Interviewer: A tryptophan sits on an exposed strand of our target, a UspA domain-containing protein from Chloroflexota.

The target reads: MNTLIVIDSADYDRNLVTYGEKFLTSDHDQLHFVYVIEVNQTLEIDAQMEIEIEKGERSLGFVENITSIPKNRVHAELLQTRHKGAAIVNEITRKDIRLLILGSVYPKQYGVFKLNEYLMFVLKNAYCDVLLWRSMPSKVTSDNN

The starting minibinder reads: NNLGNTNPADLLDDLRNAPGDDGENLVRILIAVIDAETGKILSITRVTVLVEDLVDAVEEIIEEYTPTGHPIFLLIHKIRKR

The predicted pose of the binder on its target:
Amino acid sequence: MNTLIVIDSADYDRNLVTYGEKFLTSDHDQLHFVYVIEVNQTLEIDAQMEIEIEKGERSLGFVENITSIPKNRVHAELLQTRHKGAAIVNEITRKDIRLLILGSVYPKQYGVFKLNEYLMFVLKNAYCDVLLWRSMPSKVTSDNN
Amino acid sequence: NNLGNTNPADLLDDLRNAPGDDGENLVRILIAVIDAETGKILSITRVTVLVEDLVDAVEEIIEEYTPTGHPIFLLIHKIRKR
């Protein structure tokens, strides 16, 4: 099935790709990667935006390189938008996406897991099925000799 | 007992073929929780809620598997009105 993976420049990006590939069972199935930059109109137009664009391009290049899906069935896009959730829902319609894959991280401290705002929007508004990754925070253990 | 490893695409097909369309202001959700390290299906839950309660239902299921300390996938299938 046509599958869209939201890439966050996160450690879990690899897990989304390696697991998500299992859903492309036909030679006609298309794999899409999207990196979404949410733009605030105030102060993020200059050097900060260039840094985020470069980060997104590196992350898209990374996932394009590690996927086992042939290049002619892989599509990557960097998006700039004011509303990340709405942009993702629009991509689902525009690309006939049947499966959306997203990532999230559990809070490191005494927190309750909460979906961030764009995940909440996507869950409410997407017409396709959703695969949601929830990672646990890694603990860095120092050597205690 | 057929609780062994399940192909992820076959699991999704099974969720999509499950019966039921409530046709009301309610959303029917099938949620499979998968251990991301082993690929084992930990549970399949059927939830019927109002659309505004969808997020809370998903967060509650995610919280049930927090004590495991493992990363998980949630495969979420919902039926919408036409």

How do they meet?

Designer: Every structure and outcome here is a model's prediction, not a measurement. The binder's third strand pairs with the target strand carrying that tryptophan, W133, flanked by two binder helices. Edited positions are always the binder's, and the residues they touch are the target's.

Interviewer: Take R to Q at position 16 and Y to F at 65. R16, in the first helix, salt-bridges D129; Y65's backbone bonds to R134.

Designer: Predicted binding is essentially unchanged, so the start remains the incumbent, our best so far. Q16 hydrogen-bonds to D129 and F65 keeps the backbone bond, which may suffice.

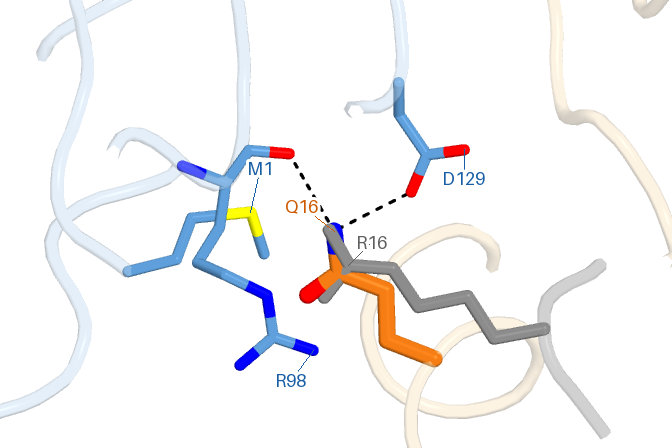
R to Q at position 16, old side chain gray and new orange, with target M1, R98 and D129 in blue. Throughout, dashed lines are the polar contacts of just the one model drawn; the discussion ignores those that don't recur across predictions.

Interviewer: In the second helix, L to M at position 54 and E to F at 59? L54 grazes L123; E59 lies against K114 and bonds to L115's backbone.

Designer: The prediction is about level, and the incumbent stays. M54 meets L123, perhaps offsetting the hydrogen bond F59 cannot make.

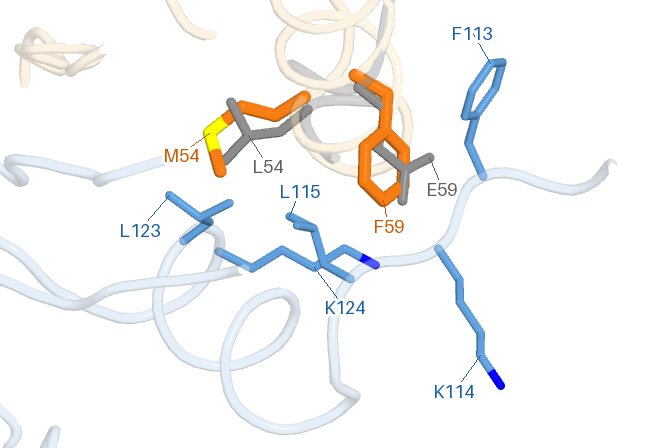
L to M at position 54 and E to F at 59, near target K114, L115 and L123.

Interviewer: E to R at position 63, which touches V112 and F113, with F to N at 73, a strand position against Y19, L131 and W133?

Designer: A large predicted loss. R63 finds no lasting partner, and N73 keeps W133 but leaves Y19 and L131. Either loss of packing could be responsible.

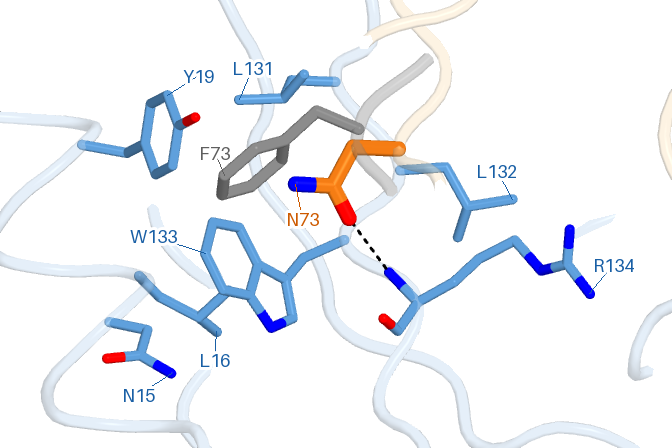
F to N at position 73, near target Y19, L131 and W133.

Interviewer: What about F to K at position 73, with K to Q at 78? K78 bonds to the backbones of L123, K124 and A126.

Designer: This mutant underperforms badly in silico. K73 loses L131, and Q78 holds only L123. Lysine probably suits the hydrophobic patch poorly and those backbone oxygens well.

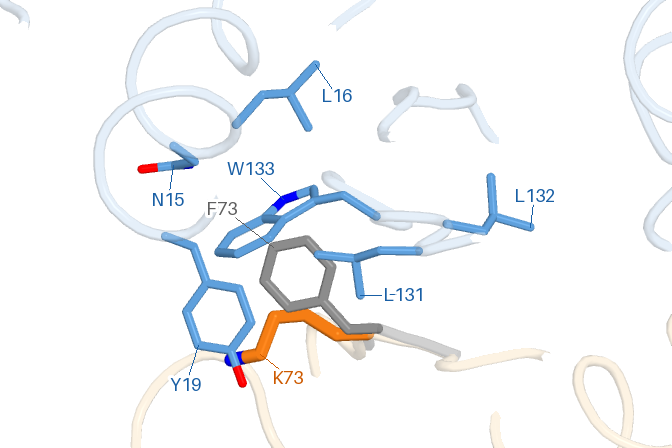
F to K at position 73, beside target Y19, L131 and W133.

Interviewer: R to W at position 16, E to A at 59 and L to K at 75? The originals touch D129, L115 and L131, respectively.

Designer: Predicted binding is sharply reduced. W16 disengages, A59 only brushes the target, and K75 trades L131 for D129. Any of these could contribute.

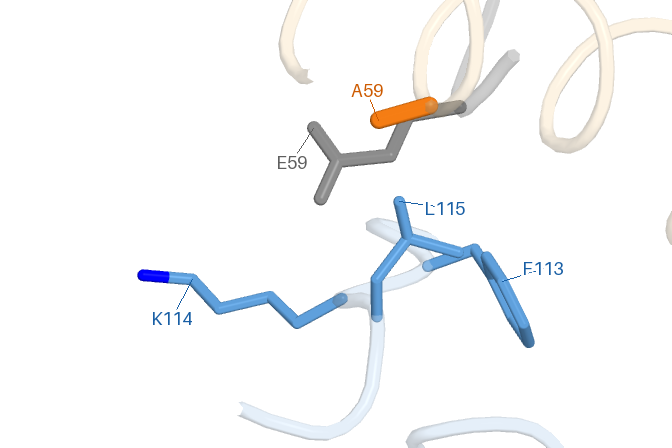
E to A at position 59, with target F113, K114 and L115.

Interviewer: Consider A to V at position 9, R to Q at 16 and H to F at 70. A9 skims K22 and F23, R16 pairs with D129, and H70's loop backbone bonds to R134.

Designer: No real change is predicted, so none is kept. V9 rests on K22 and F23 while the binder's P8 leaves them, possibly an even trade. Q16 and F70 keep those partners.

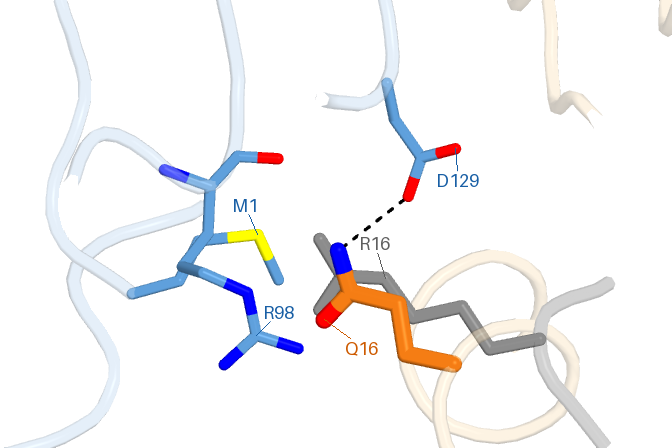
R to Q at position 16, beside target M1, R98 and D129.

Interviewer: E to N at position 59, by K114 and L115, and L to W at 75, on L131?

Designer: It comes out far behind in the prediction. N59 lacks the bond to L115. W75 reaches F23 and D129 but may crowd out the binder's L12, which loses F23 and L99.

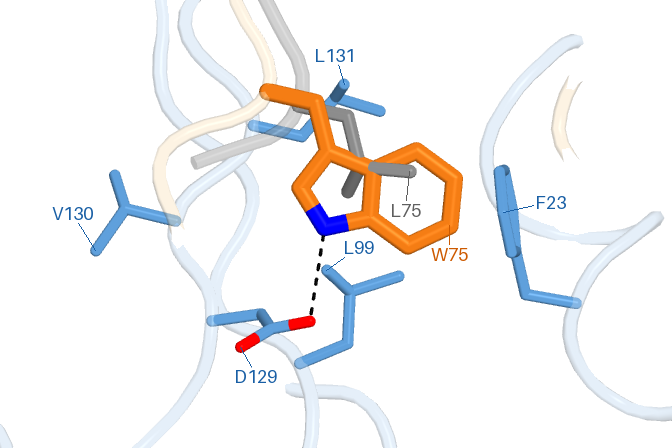
L to W at position 75, among target F23, L99, D129 and L131.

Interviewer: E to G at position 59, L to F at 74 and L to E at 75? E59 holds L115, L74 pairs backbones with L132, and L75 covers L131.

Designer: These edits are predicted to impair binding severely. No reliable pose emerges, so contacts cannot explain it, though a charge against L131 is plausibly costly.

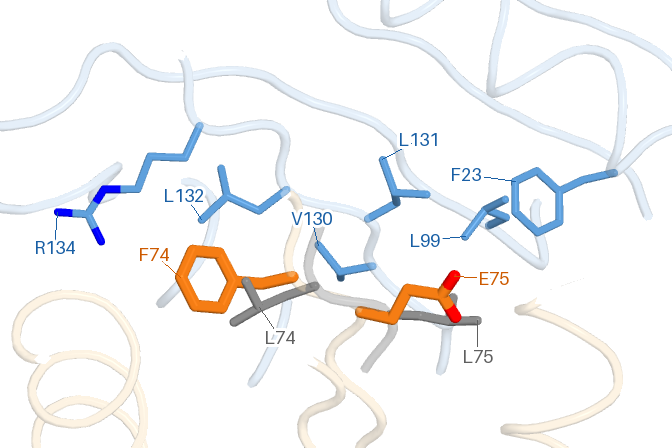
L to F at position 74 and L to E at 75, with target L131 and L132.

Interviewer: R to F at position 16, D129's partner, plus L to M at 54, at the edge of L123?

Designer: The mutant underperforms in silico. M54 again meets L123, but F16 has no stable contact, so the missing polar bonds are the likelier cause.

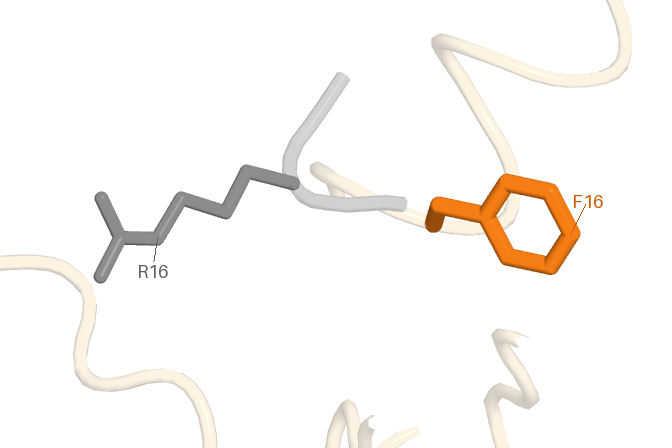
R to F at position 16, with the old binder laid onto the new pose.

Interviewer: V to G at position 55 and R to E at 80? V55 sits against M120 and K124; R80, in the tail, bonds to K124's backbone.

Designer: Predicted binding is improved, and this becomes the incumbent. G55 merely grazes L115, E80 has no settled partner, and the binder's T66 gains a bond to Y106. The contacts don't readily explain the gain.

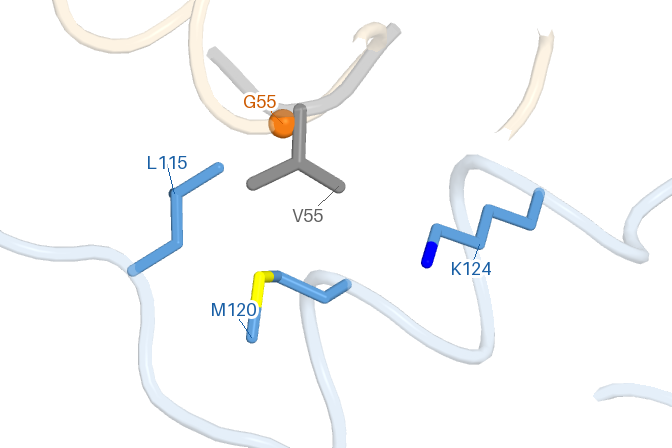
V to G at position 55, near target L115, M120 and K124.

Interviewer: T to Y at position 66, which bonds to Y106 and R134, and I to L at 72, which pairs with R134?

Designer: They roughly tie with the incumbent in silico and are dropped. Y66 swaps hydrogen bonds for packing against Y106, G111 and P137, perhaps evenly; L72 preserves the pairing.

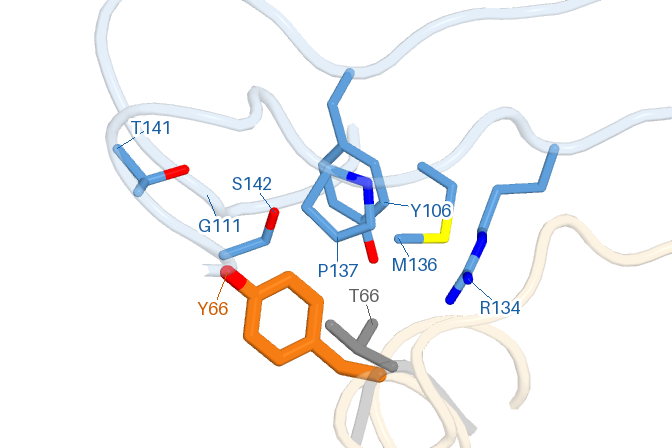
T to Y at position 66, with target Y106, G111, R134 and P137.

Interviewer: N to D at position 5, G back to V at 55, and T to G at 66? N5 has no regular partner, G55 skims L115, and T66 holds Y106 and R134.

Designer: The mutant comes out ahead in the prediction and takes over as incumbent. V55 regains M120 and K124, D5 stays free, and G66 hardly touches anything. Restored packing may help, but no edit is isolated.

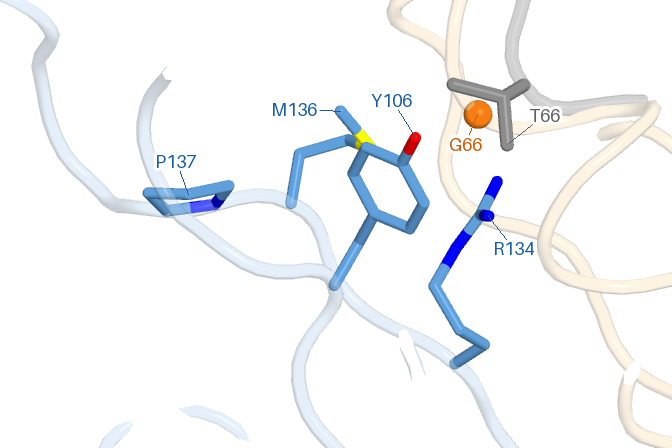
T to G at position 66, near target Y106, R134 and M136.

Interviewer: A to E at position 9, now against F23, and R to H at 16, salt-bridged to D129?

Designer: Predicted binding is greatly reduced. H16 still bonds to D129 but loses R98's backbone, while E9 puts a charge against F23. Either might hurt.

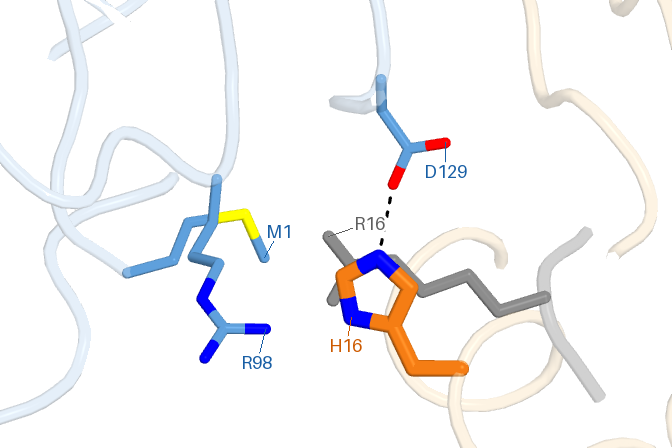
R to H at position 16, with target M1, R98 and D129.

Interviewer: R to Y at position 16, by M1 and D129, with F to L at 73, on L131 and W133?

Designer: The predicted loss is large. L73 keeps both partners and adds Y19, whereas Y16 disengages. That points toward position 16, though losing the ring at 73 may matter too.

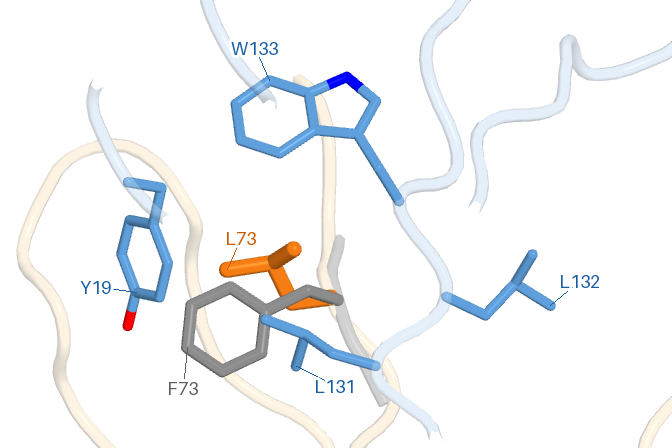
F to L at position 73, among target Y19, L131 and W133.

Interviewer: L to W at both positions 74 and 75, which meet L132 and L131?

Designer: It falls far behind in silico. W74 keeps its backbone pairing and W75 adds D129, but the pose shifts and the first helix loses contacts with K22 and F23. The rings are probably too bulky.

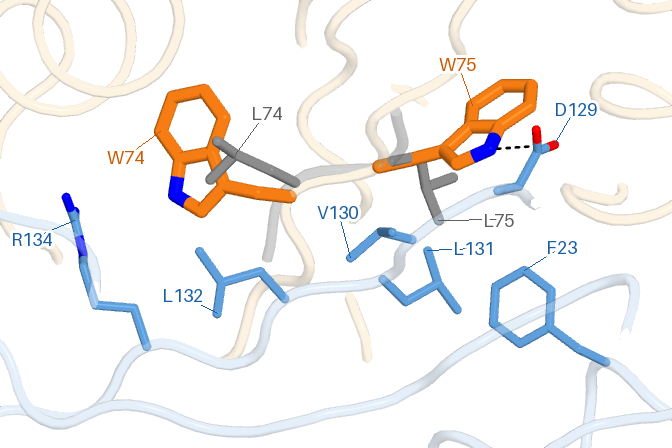
L to W at positions 74 and 75, near target F23, D129, L131 and L132.

Interviewer: E to K at position 59, bonded to L115's backbone, and H to A at 77, bonded to D129?

Designer: Together they are predicted to impair binding heavily. K59 lies against F113 and L115, and A77 scarcely reaches D129. Both hydrogen bonds vanish, a plausible cause.

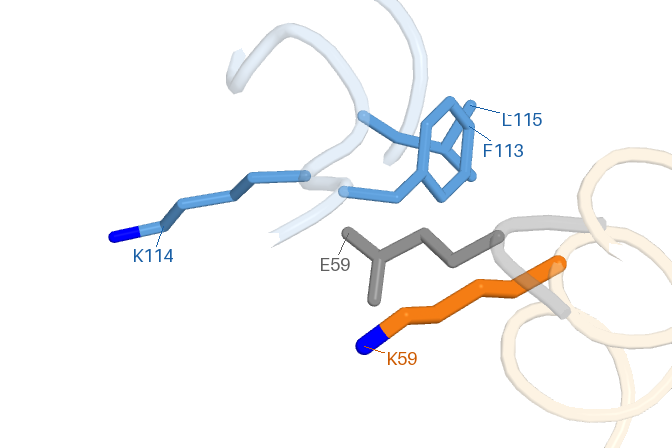
E to K at position 59, beside target F113, K114 and L115.

Interviewer: Which design stands best overall?

Designer: The incumbent carrying N to D at position 5, T to G at 66 and R to E at 80, with V55 restored. It comes out far ahead of the start in the prediction, with a confidently modelled interface.

Its sequence is: NNLGDTNPADLLDDLRNAPGDDGENLVRILIAVIDAETGKILSITRVTVLVEDLVDAVEEIIEEYGPTGHPIFLLIHKIEKR

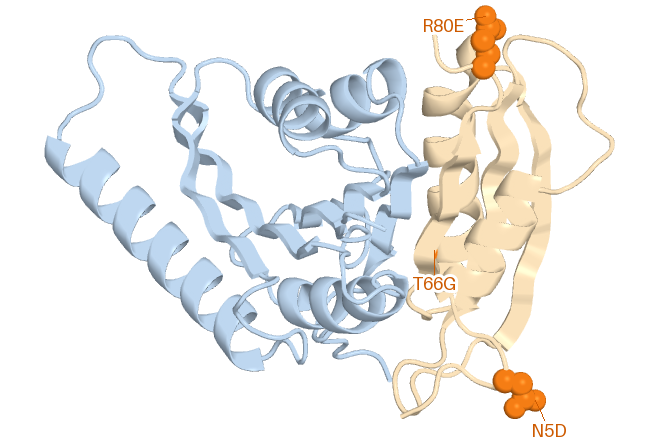
The whole final complex, target pale blue and binder pale orange, with side chains that differ from the start as orange spheres.

Interviewer: So what does this target want?

Designer: The predictions favor a strand whose positions 72, 74 and 76 pair with target R134, L132 and V130. Along it, they favor aromatic F73 against W133, a modest hydrophobic L75 on L131, H77 bonding to D129, and K78 reaching the backbone around K124. The helices add hydrophobic L12, V55, V58 and I62, plus arginine or glutamine at 16 to bond with both R98's backbone and D129. Glutamate serves at 59, though phenylalanine appears tolerated. The retained edits make little direct contact, so their benefit is unexplained.

Since edits come in groups, the warnings are inferences: avoid aromatic rings at 16, polar residues at 73, charge or great bulk at 75, and losing the hydrogen bonds at 77 and 78.